# Designing a minibinder for a PemK-like protein

How does a small helical binder cover a greasy surface while satisfying the polar groups around it? This site on a PemK-like protein mixes aliphatic and aromatic side chains with glutamates and hydrogen-bonding groups. Burying the former is favorable, but stripping water from the latter costs energy unless the binder supplies partners.

Target sequence: MMEFNIFDILYVKTNVNTSARSHVQQIERPVVIIQNDSGNKFAPTLIVMCLTSKIKKVEQPTHEVIKASKSNGLKCDSMVLGEQIFTIDKRDVVEKWGNIDNEEDRLLVEKCFLANLYGKKKIRVEELA

Starting binder: LEEAADRILAQPFPSGRERVFELGVWLWAQVFEPVRLAGREKTEEEQRVSDRVRDKMDRIFAEMAAQ

The two are predicted to dock like this:
């Protein structure tokens, strides 16, 4: 049985709704778990943010680059896409690659999420440091 | 929904950063995602809950900046 923890990096293959008008997007890519560990243990679903190896538009407040490491299991340096948050079924997880286990990278993930939640309003994300 | 907001807003967290992040993810899951997927506007209750949670997050940000 696969265990899921906050900040786990997973490879997933799933279809997600991007809007109410049946815009379904297939995603096959690494994601990071942002759901708390109670949900990770007991819910049938996970809340995740997508990552991409296509590092473009890094100046967007929802985008931050995470360096590949042995502990996080990323195959290459990858950009977090804070604007791509989905609830996925645990059964759509192909494999667990690792976990973001250092504070600096965890802060980057949190910044990407919060920038998305606050929209285009200015957010003092540096205050999280 | 407002009762659930009362409960999460009362919970202590190990740090201000963890509290802001967990409140944010909770708000996204309880209000933002369902509203977006339904293609509708927030209800008055959803708007009040969103405002309450955002106000709490803003206060935590202010407290952290003062340290």
């Amino acid at each position: 049985m696969m265990e899921f923890n906050i900040f786990d990096i997973l490879y997933v293959k799933t279809n997600v709704n991007t809007s109410a008008r049946s815009h379904v997007q297939q995603i096959e890519r690494p994601v990071v778990i942002i759901q708390n560990d109670s949900g990770n243990k007991f819910a049938p679903t996970l809340i995740v943010m997508c990552l991409t190896s296509k590092i473009k538009k890094v100046e967007q407040p929802t985008h931050e680059v995470i360096k590949a490491s042995k502990s996080n299991g990323l195959k290459c340096d990858s950009m977090v896409l804070g604007e791509q948050i989905f609830t996925i079924d645990k059964r759509d997880v192909v494999e667990k690659w690792g976990n973001i286990d250092n504070e600096e990278d965890r802060l980057l993930v949190e910044k990407c999420f919060l920038a998305n939640l606050y929209g285009k309003k200015k957010i003092r994300v540096e205050e999280l440091a | 929904l407002e009762e659930a907001a009362d409960r999460i807003l009362a919970q202590p967290f190990p740090s201000g950063r963890e509290r802001v992040f967990e409140l944010g993810v909770w708000l996204w899951a309880q209000v933002f995602e369902p509203v977006r997927l339904a293609g509708r506007e927030k209800t008055e209750e959803e708007q009040r809950v969103s405002d309450r949670v955002r106000d709490k997050m803003d206060r935590i940000f202010a407290e952290m900046a003062a340290q």

All structures and binding effects here are computed rather than measured. Each variant mutates the running best, initially the starting binder, and is compared with it.

## R36I

Problem: Binder R36, in helix 2, grazes target N17 through A20 and I85. Is R36I predicted to be affinity-enhancing, affinity-reducing or neutral?

Solution: Strongly affinity-reducing, by prediction. No reliable bound arrangement emerges. Isoleucine may suit this largely polar patch poorly.

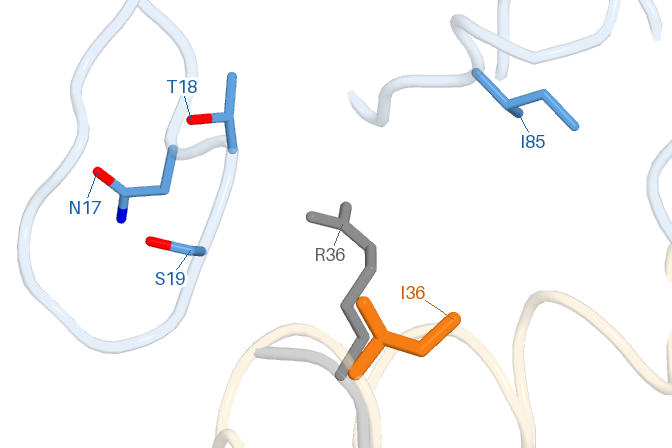
R36I overlaid on the earlier pose near target N17, T18, S19 and I85, with the old side chain gray, the new orange and target residues blue. Dashes in these pictures mark polar contacts in a single prediction; the description keeps to bonds found in a majority of the models.

## L37E+F61M

Problem: Binder L37 brushes target N17 and A20, while binder F61 rests against target Y118 and L128. Does L37E+F61M make the binder stickier?

Solution: No, it is predicted to be far less sticky, and its placement is uncertain. The added charge could be responsible, but neither mutation is tested alone.

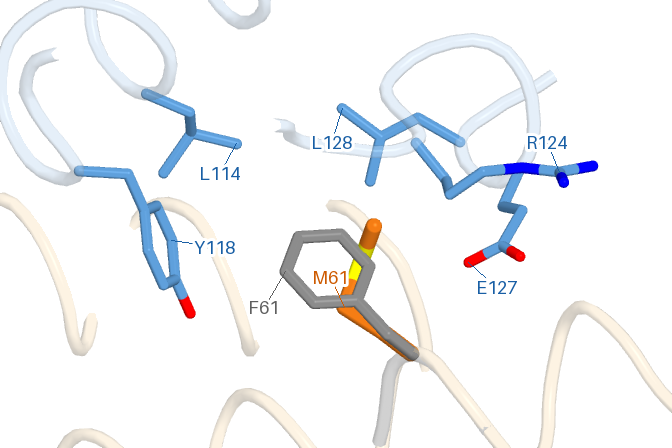
F61M overlaid on the earlier pose near target Y118 and L128.

## F21W+E22L

Problem: Binder F21 nestles among target I6, I34, E110 and F113, and binder E22 hydrogen-bonds to target N36. Does F21W+E22L raise, lower or preserve binding?

Solution: It lowers predicted binding. W21 keeps those neighbors and adds a hydrogen bond to the target's I34 backbone, but L22 only skims target N36. That lost polar link, with reduced packing by binder R17, may outweigh the gains.

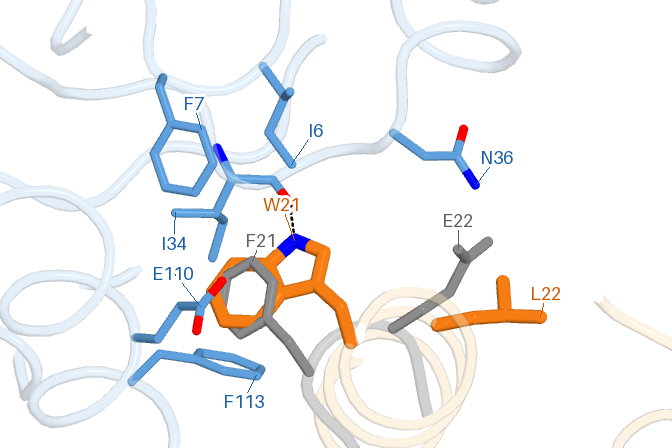
F21W+E22L near target I6, I34, N36 and F113.

## F32W+F61H

Problem: Binder F32 lies against target L117, and binder F61 against target Y118 and L128. What happens to binding with F32W+F61H?

Solution: It is expected to fall sharply, and no convincing complex forms in the model. Tryptophan may crowd its neighbors, or histidine may be too polar here.

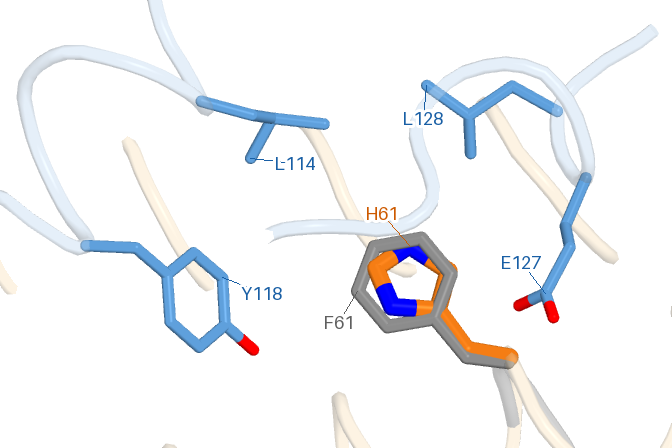
F61H overlaid on the earlier pose near target Y118 and L128.

## E33Q+F61L

Problem: Binder E33 hydrogen-bonds to target T87, while binder F61, in helix 3, contacts target Y118 and L128. Is E33Q+F61L a better binder than the running best?

Solution: Yes, it is predicted to be better, and it becomes the running best. Q33 keeps the hydrogen bond, suggesting that charge is unnecessary there. L61 only grazes target Y118, E127 and L128, so the contacts do not explain the gain.

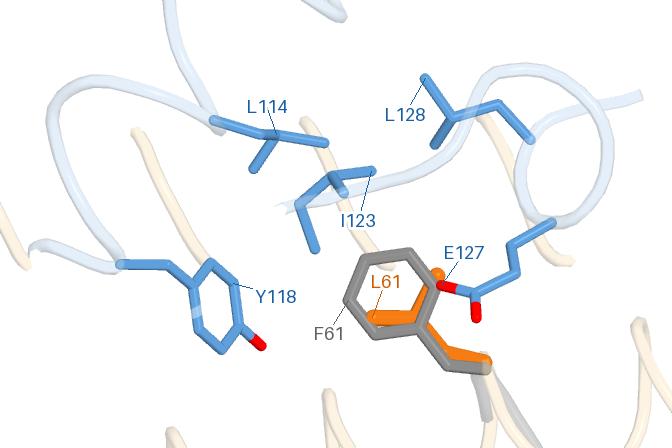
F61L near target Y118, E127 and L128.

## V25I+A38V

Problem: Binder V25 sits against target I34, I47 and F113, and binder A38 brushes target A20. Would you classify V25I+A38V as enhancing, reducing or neutral for predicted affinity?

Solution: It reduces predicted affinity. V38 still only brushes target A20, I25 loses target I47, and binder W28 loses target F86. Extra bulk may disturb a close fit.

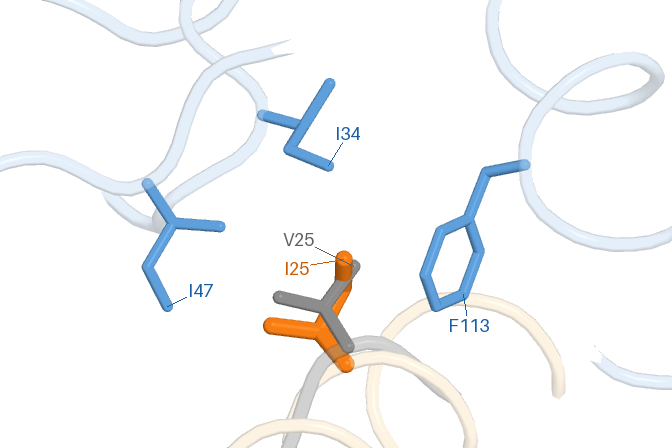
V25I near target I34, I47 and F113.

## V25K+D58T

Problem: Binder V25 faces target I34, I47 and F113, while binder D58 hydrogen-bonds to target Y118. Is the binder stickier with V25K+D58T?

Solution: No, it is modelled as much less sticky, without a dependable pose. Burying lysine's charge is probably costly, and threonine may not reach the tyrosine.

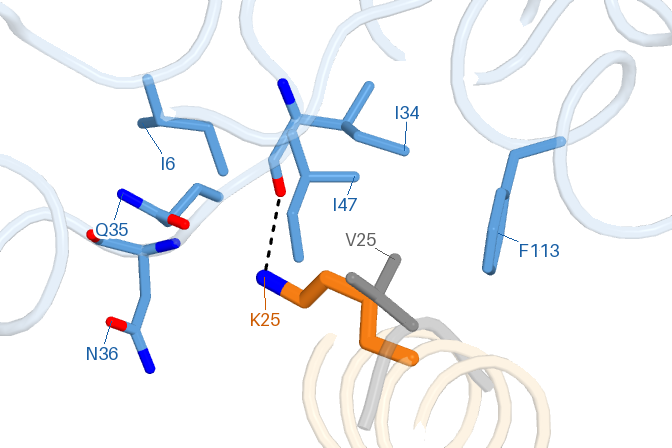
V25K near target I34, I47 and F113.

## F21Y+Q33T

Problem: Binder F21 touches target I6, I34, E110 and F113, and binder Q33 hydrogen-bonds to target T87. Is binding raised, lowered or preserved by F21Y+Q33T?

Solution: Computed binding is greatly lowered, with no trustworthy structure to inspect. A buried hydroxyl or a broken hydrogen bond could each contribute.

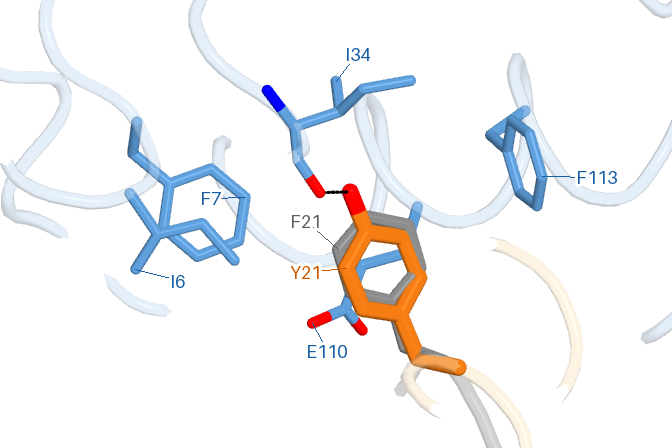
F21Y near target I6, I34, E110 and F113.

## W28V+D58V

Problem: Binder W28 spans target I47, I85, F86 and F113, and binder D58 hydrogen-bonds to target Y118. Where does binding go with W28V+D58V?

Solution: Far down, by prediction, leaving the pose unresolved. Valine can supply neither tryptophan's broad surface nor aspartate's hydrogen bond, and either loss might matter.

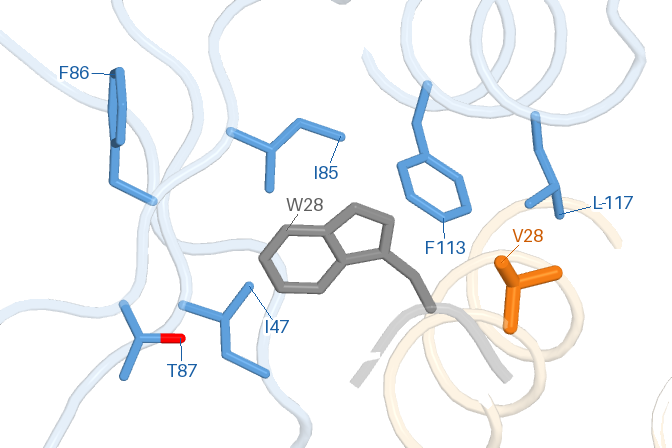
W28V overlaid on the earlier pose near target I47, I85, F86 and F113.

## V20L+F21L

Problem: Binder V20 meets target L114, and binder F21 meets target I6, I34, E110 and F113. Does V20L+F21L bind better than the running best?

Solution: No, they are predicted to be on par, so the running best stays. L20 retains target L114, while L21 keeps only target E110 and F113. An aromatic ring seems dispensable here, although L20 may be compensating.

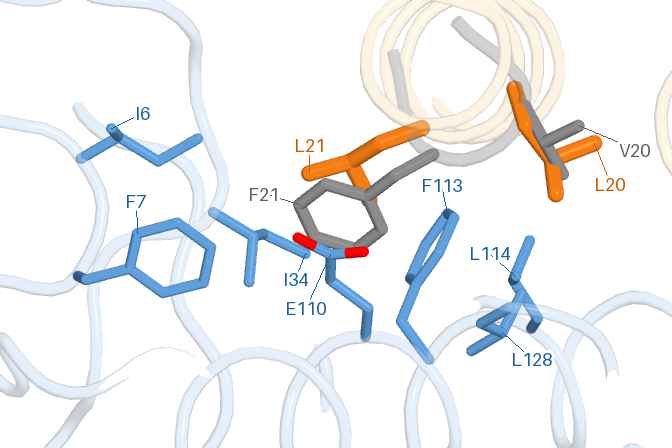
V20L+F21L near target E110, F113 and L114.

## R54F

Problem: Binder R54, in helix 3, hydrogen-bonds to the backbone of target L117. Should we expect R54F to be affinity-enhancing, affinity-reducing or neutral?

Solution: Strongly affinity-enhancing, by prediction, so it is carried forward. F54 presses against target L117 and Y118. Binder F21 and W28 gain contact with target F7 and L117 respectively, and binder R36 hydrogen-bonds to the target's T18 backbone. Covering leucine and tyrosine with a nonpolar ring is apparently worth more than arginine's hydrogen bond.

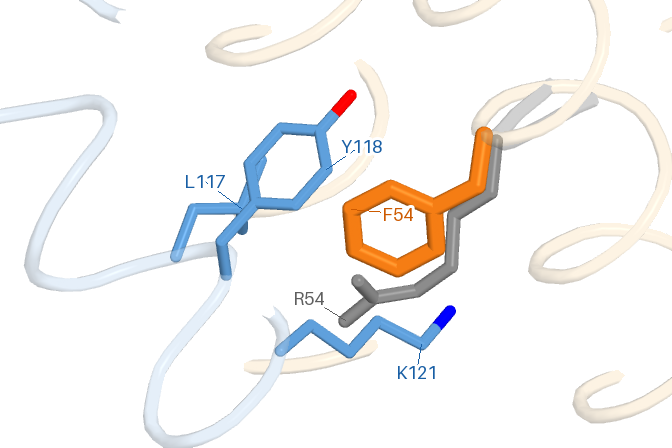
R54F near target L117, Y118 and K121.

## E18Q+I60T

Problem: Binder E18, in helix 2, and I60, in helix 3, have no lasting contact with the target. Does E18Q+I60T make the binder stickier?

Solution: Yes, it is computed to be stickier and becomes the running best. Neither new residue steadily touches the target, and binder F21 loses target F7, so the contacts leave this gain unexplained.

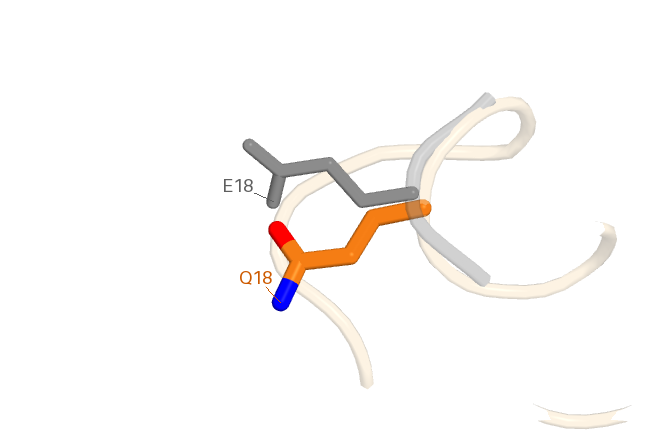
E18Q, with no target residue close enough to draw.

## M57F

Problem: Binder M57, in helix 3, leans on target Y118. Does M57F raise, lower or preserve binding?

Solution: It lowers predicted binding greatly. F57 reaches both L117 and Y118 on the target, but binder R17 loses its hydrogen bond to the target's E103 backbone. The rigid ring may shift the binder where flexible methionine fits.

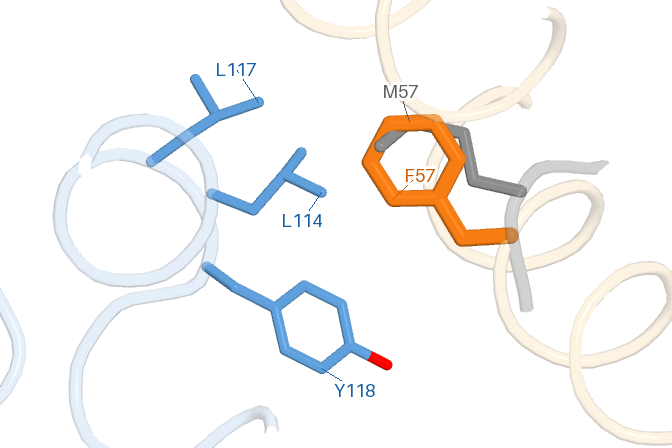
M57F near target L114, L117 and Y118.

## F21N+F54I

Problem: Binder F21 sits among target I6, I34, E110 and F113, while binder F54 covers target L117 and Y118. What becomes of binding with F21N+F54I?

Solution: It is expected to drop steeply, with no credible pose. Asparagine probably suits its mostly nonpolar surroundings poorly, and isoleucine may cover less than the ring does.

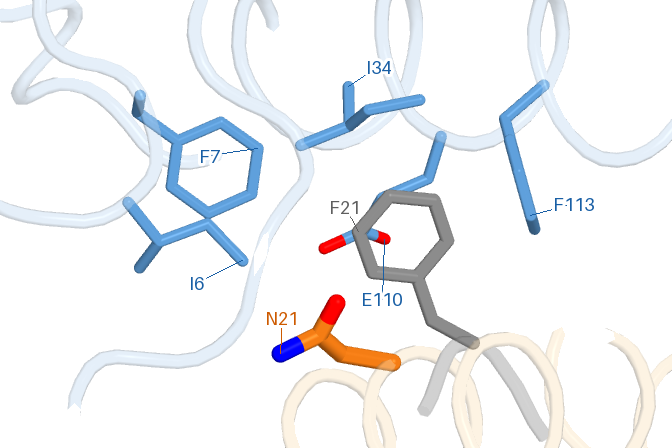
F21N near target I6, I34, E110 and F113.

## A29F+M64H

Problem: Binder A29 just reaches target I47, and binder M64 rests on target L128. Is A29F+M64H a better binder than the running best?

Solution: No, it is predicted to be much poorer. F29 contacts target I47 and I85, while H64 keeps target L128 and hydrogen-bonds to the target's E127 backbone. However, binder W28 loses target I47 and F86, suggesting that the new phenyl ring competes for its space.

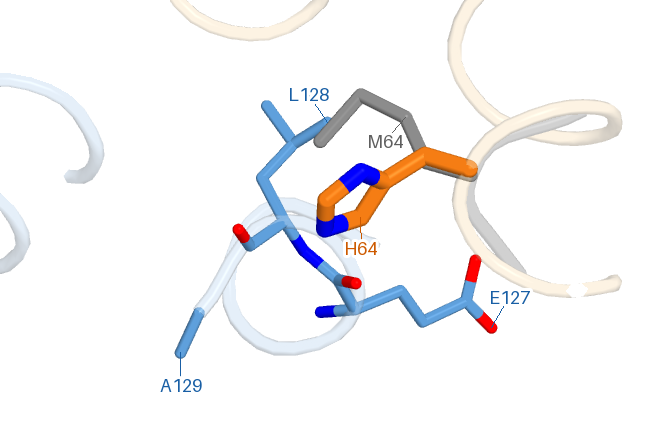
M64H near target E127, L128 and A129.

## V20P

Problem: Binder V20, in helix 2, contacts target L114. Does V20P count as enhancing, reducing or neutral for predicted affinity?

Solution: It strongly reduces predicted affinity. P20 scarcely meets target L114, and binder R17 loses its packing against target L107 and E110 and its backbone hydrogen bond to target E103. Proline, lacking an amide hydrogen, probably distorts the helix.

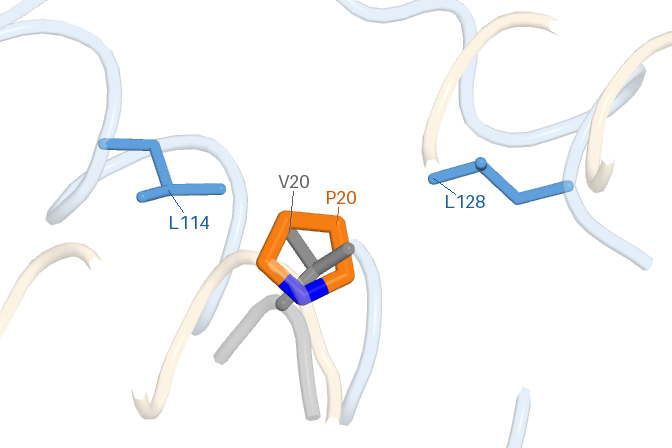
V20P near target L114 and L128.

## What this target wants

The overall best carries E18Q+E33Q+R54F+I60T+F61L and is predicted to bind far better than the start.

Final binder: LEEAADRILAQPFPSGRQRVFELGVWLWAQVFQPVRLAGREKTEEEQRVSDRVFDKMDRTLAEMAAQ

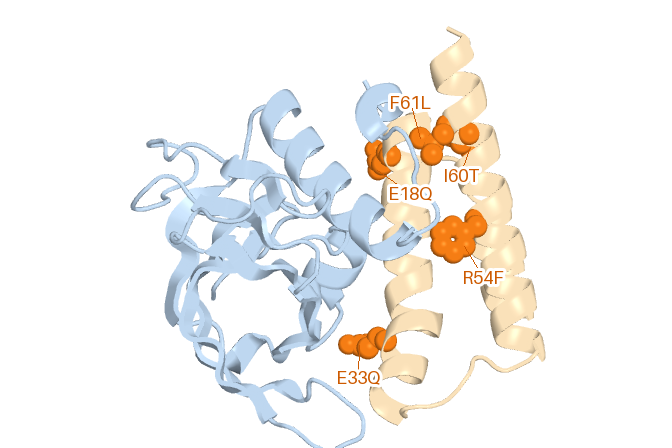
The final complex, with the target pale blue, the binder pale orange and side chains that differ from the start as orange spheres.

The predictions favor a closely fitted nonpolar face on two binder helices. Helix 2 supplies an aliphatic residue at 20, phenylalanine at 21 (or leucine alongside L20), compact V25, broad W28 and F32. Helix 3 supplies flexible M57 and M64, plus F54 over target L117 and Y118, the only gain isolated to one mutation.

Around this face, the favored design keeps polar partners: binder R17 forms salt bridges with target E103 and E110, while binder E22, Q33, R36 and D58 hydrogen-bond to target N36, T87, the T18 backbone and Y118 respectively.

The predictions disfavor proline at binder position 20, isoleucine at 36 and phenylalanine at 57. Paired mutations also caution, less conclusively, against polarity at 21, charge at 25, extra bulk at 25 or 29, and shrinking W28. Added contacts appear useful only when the rest of the interface still fits.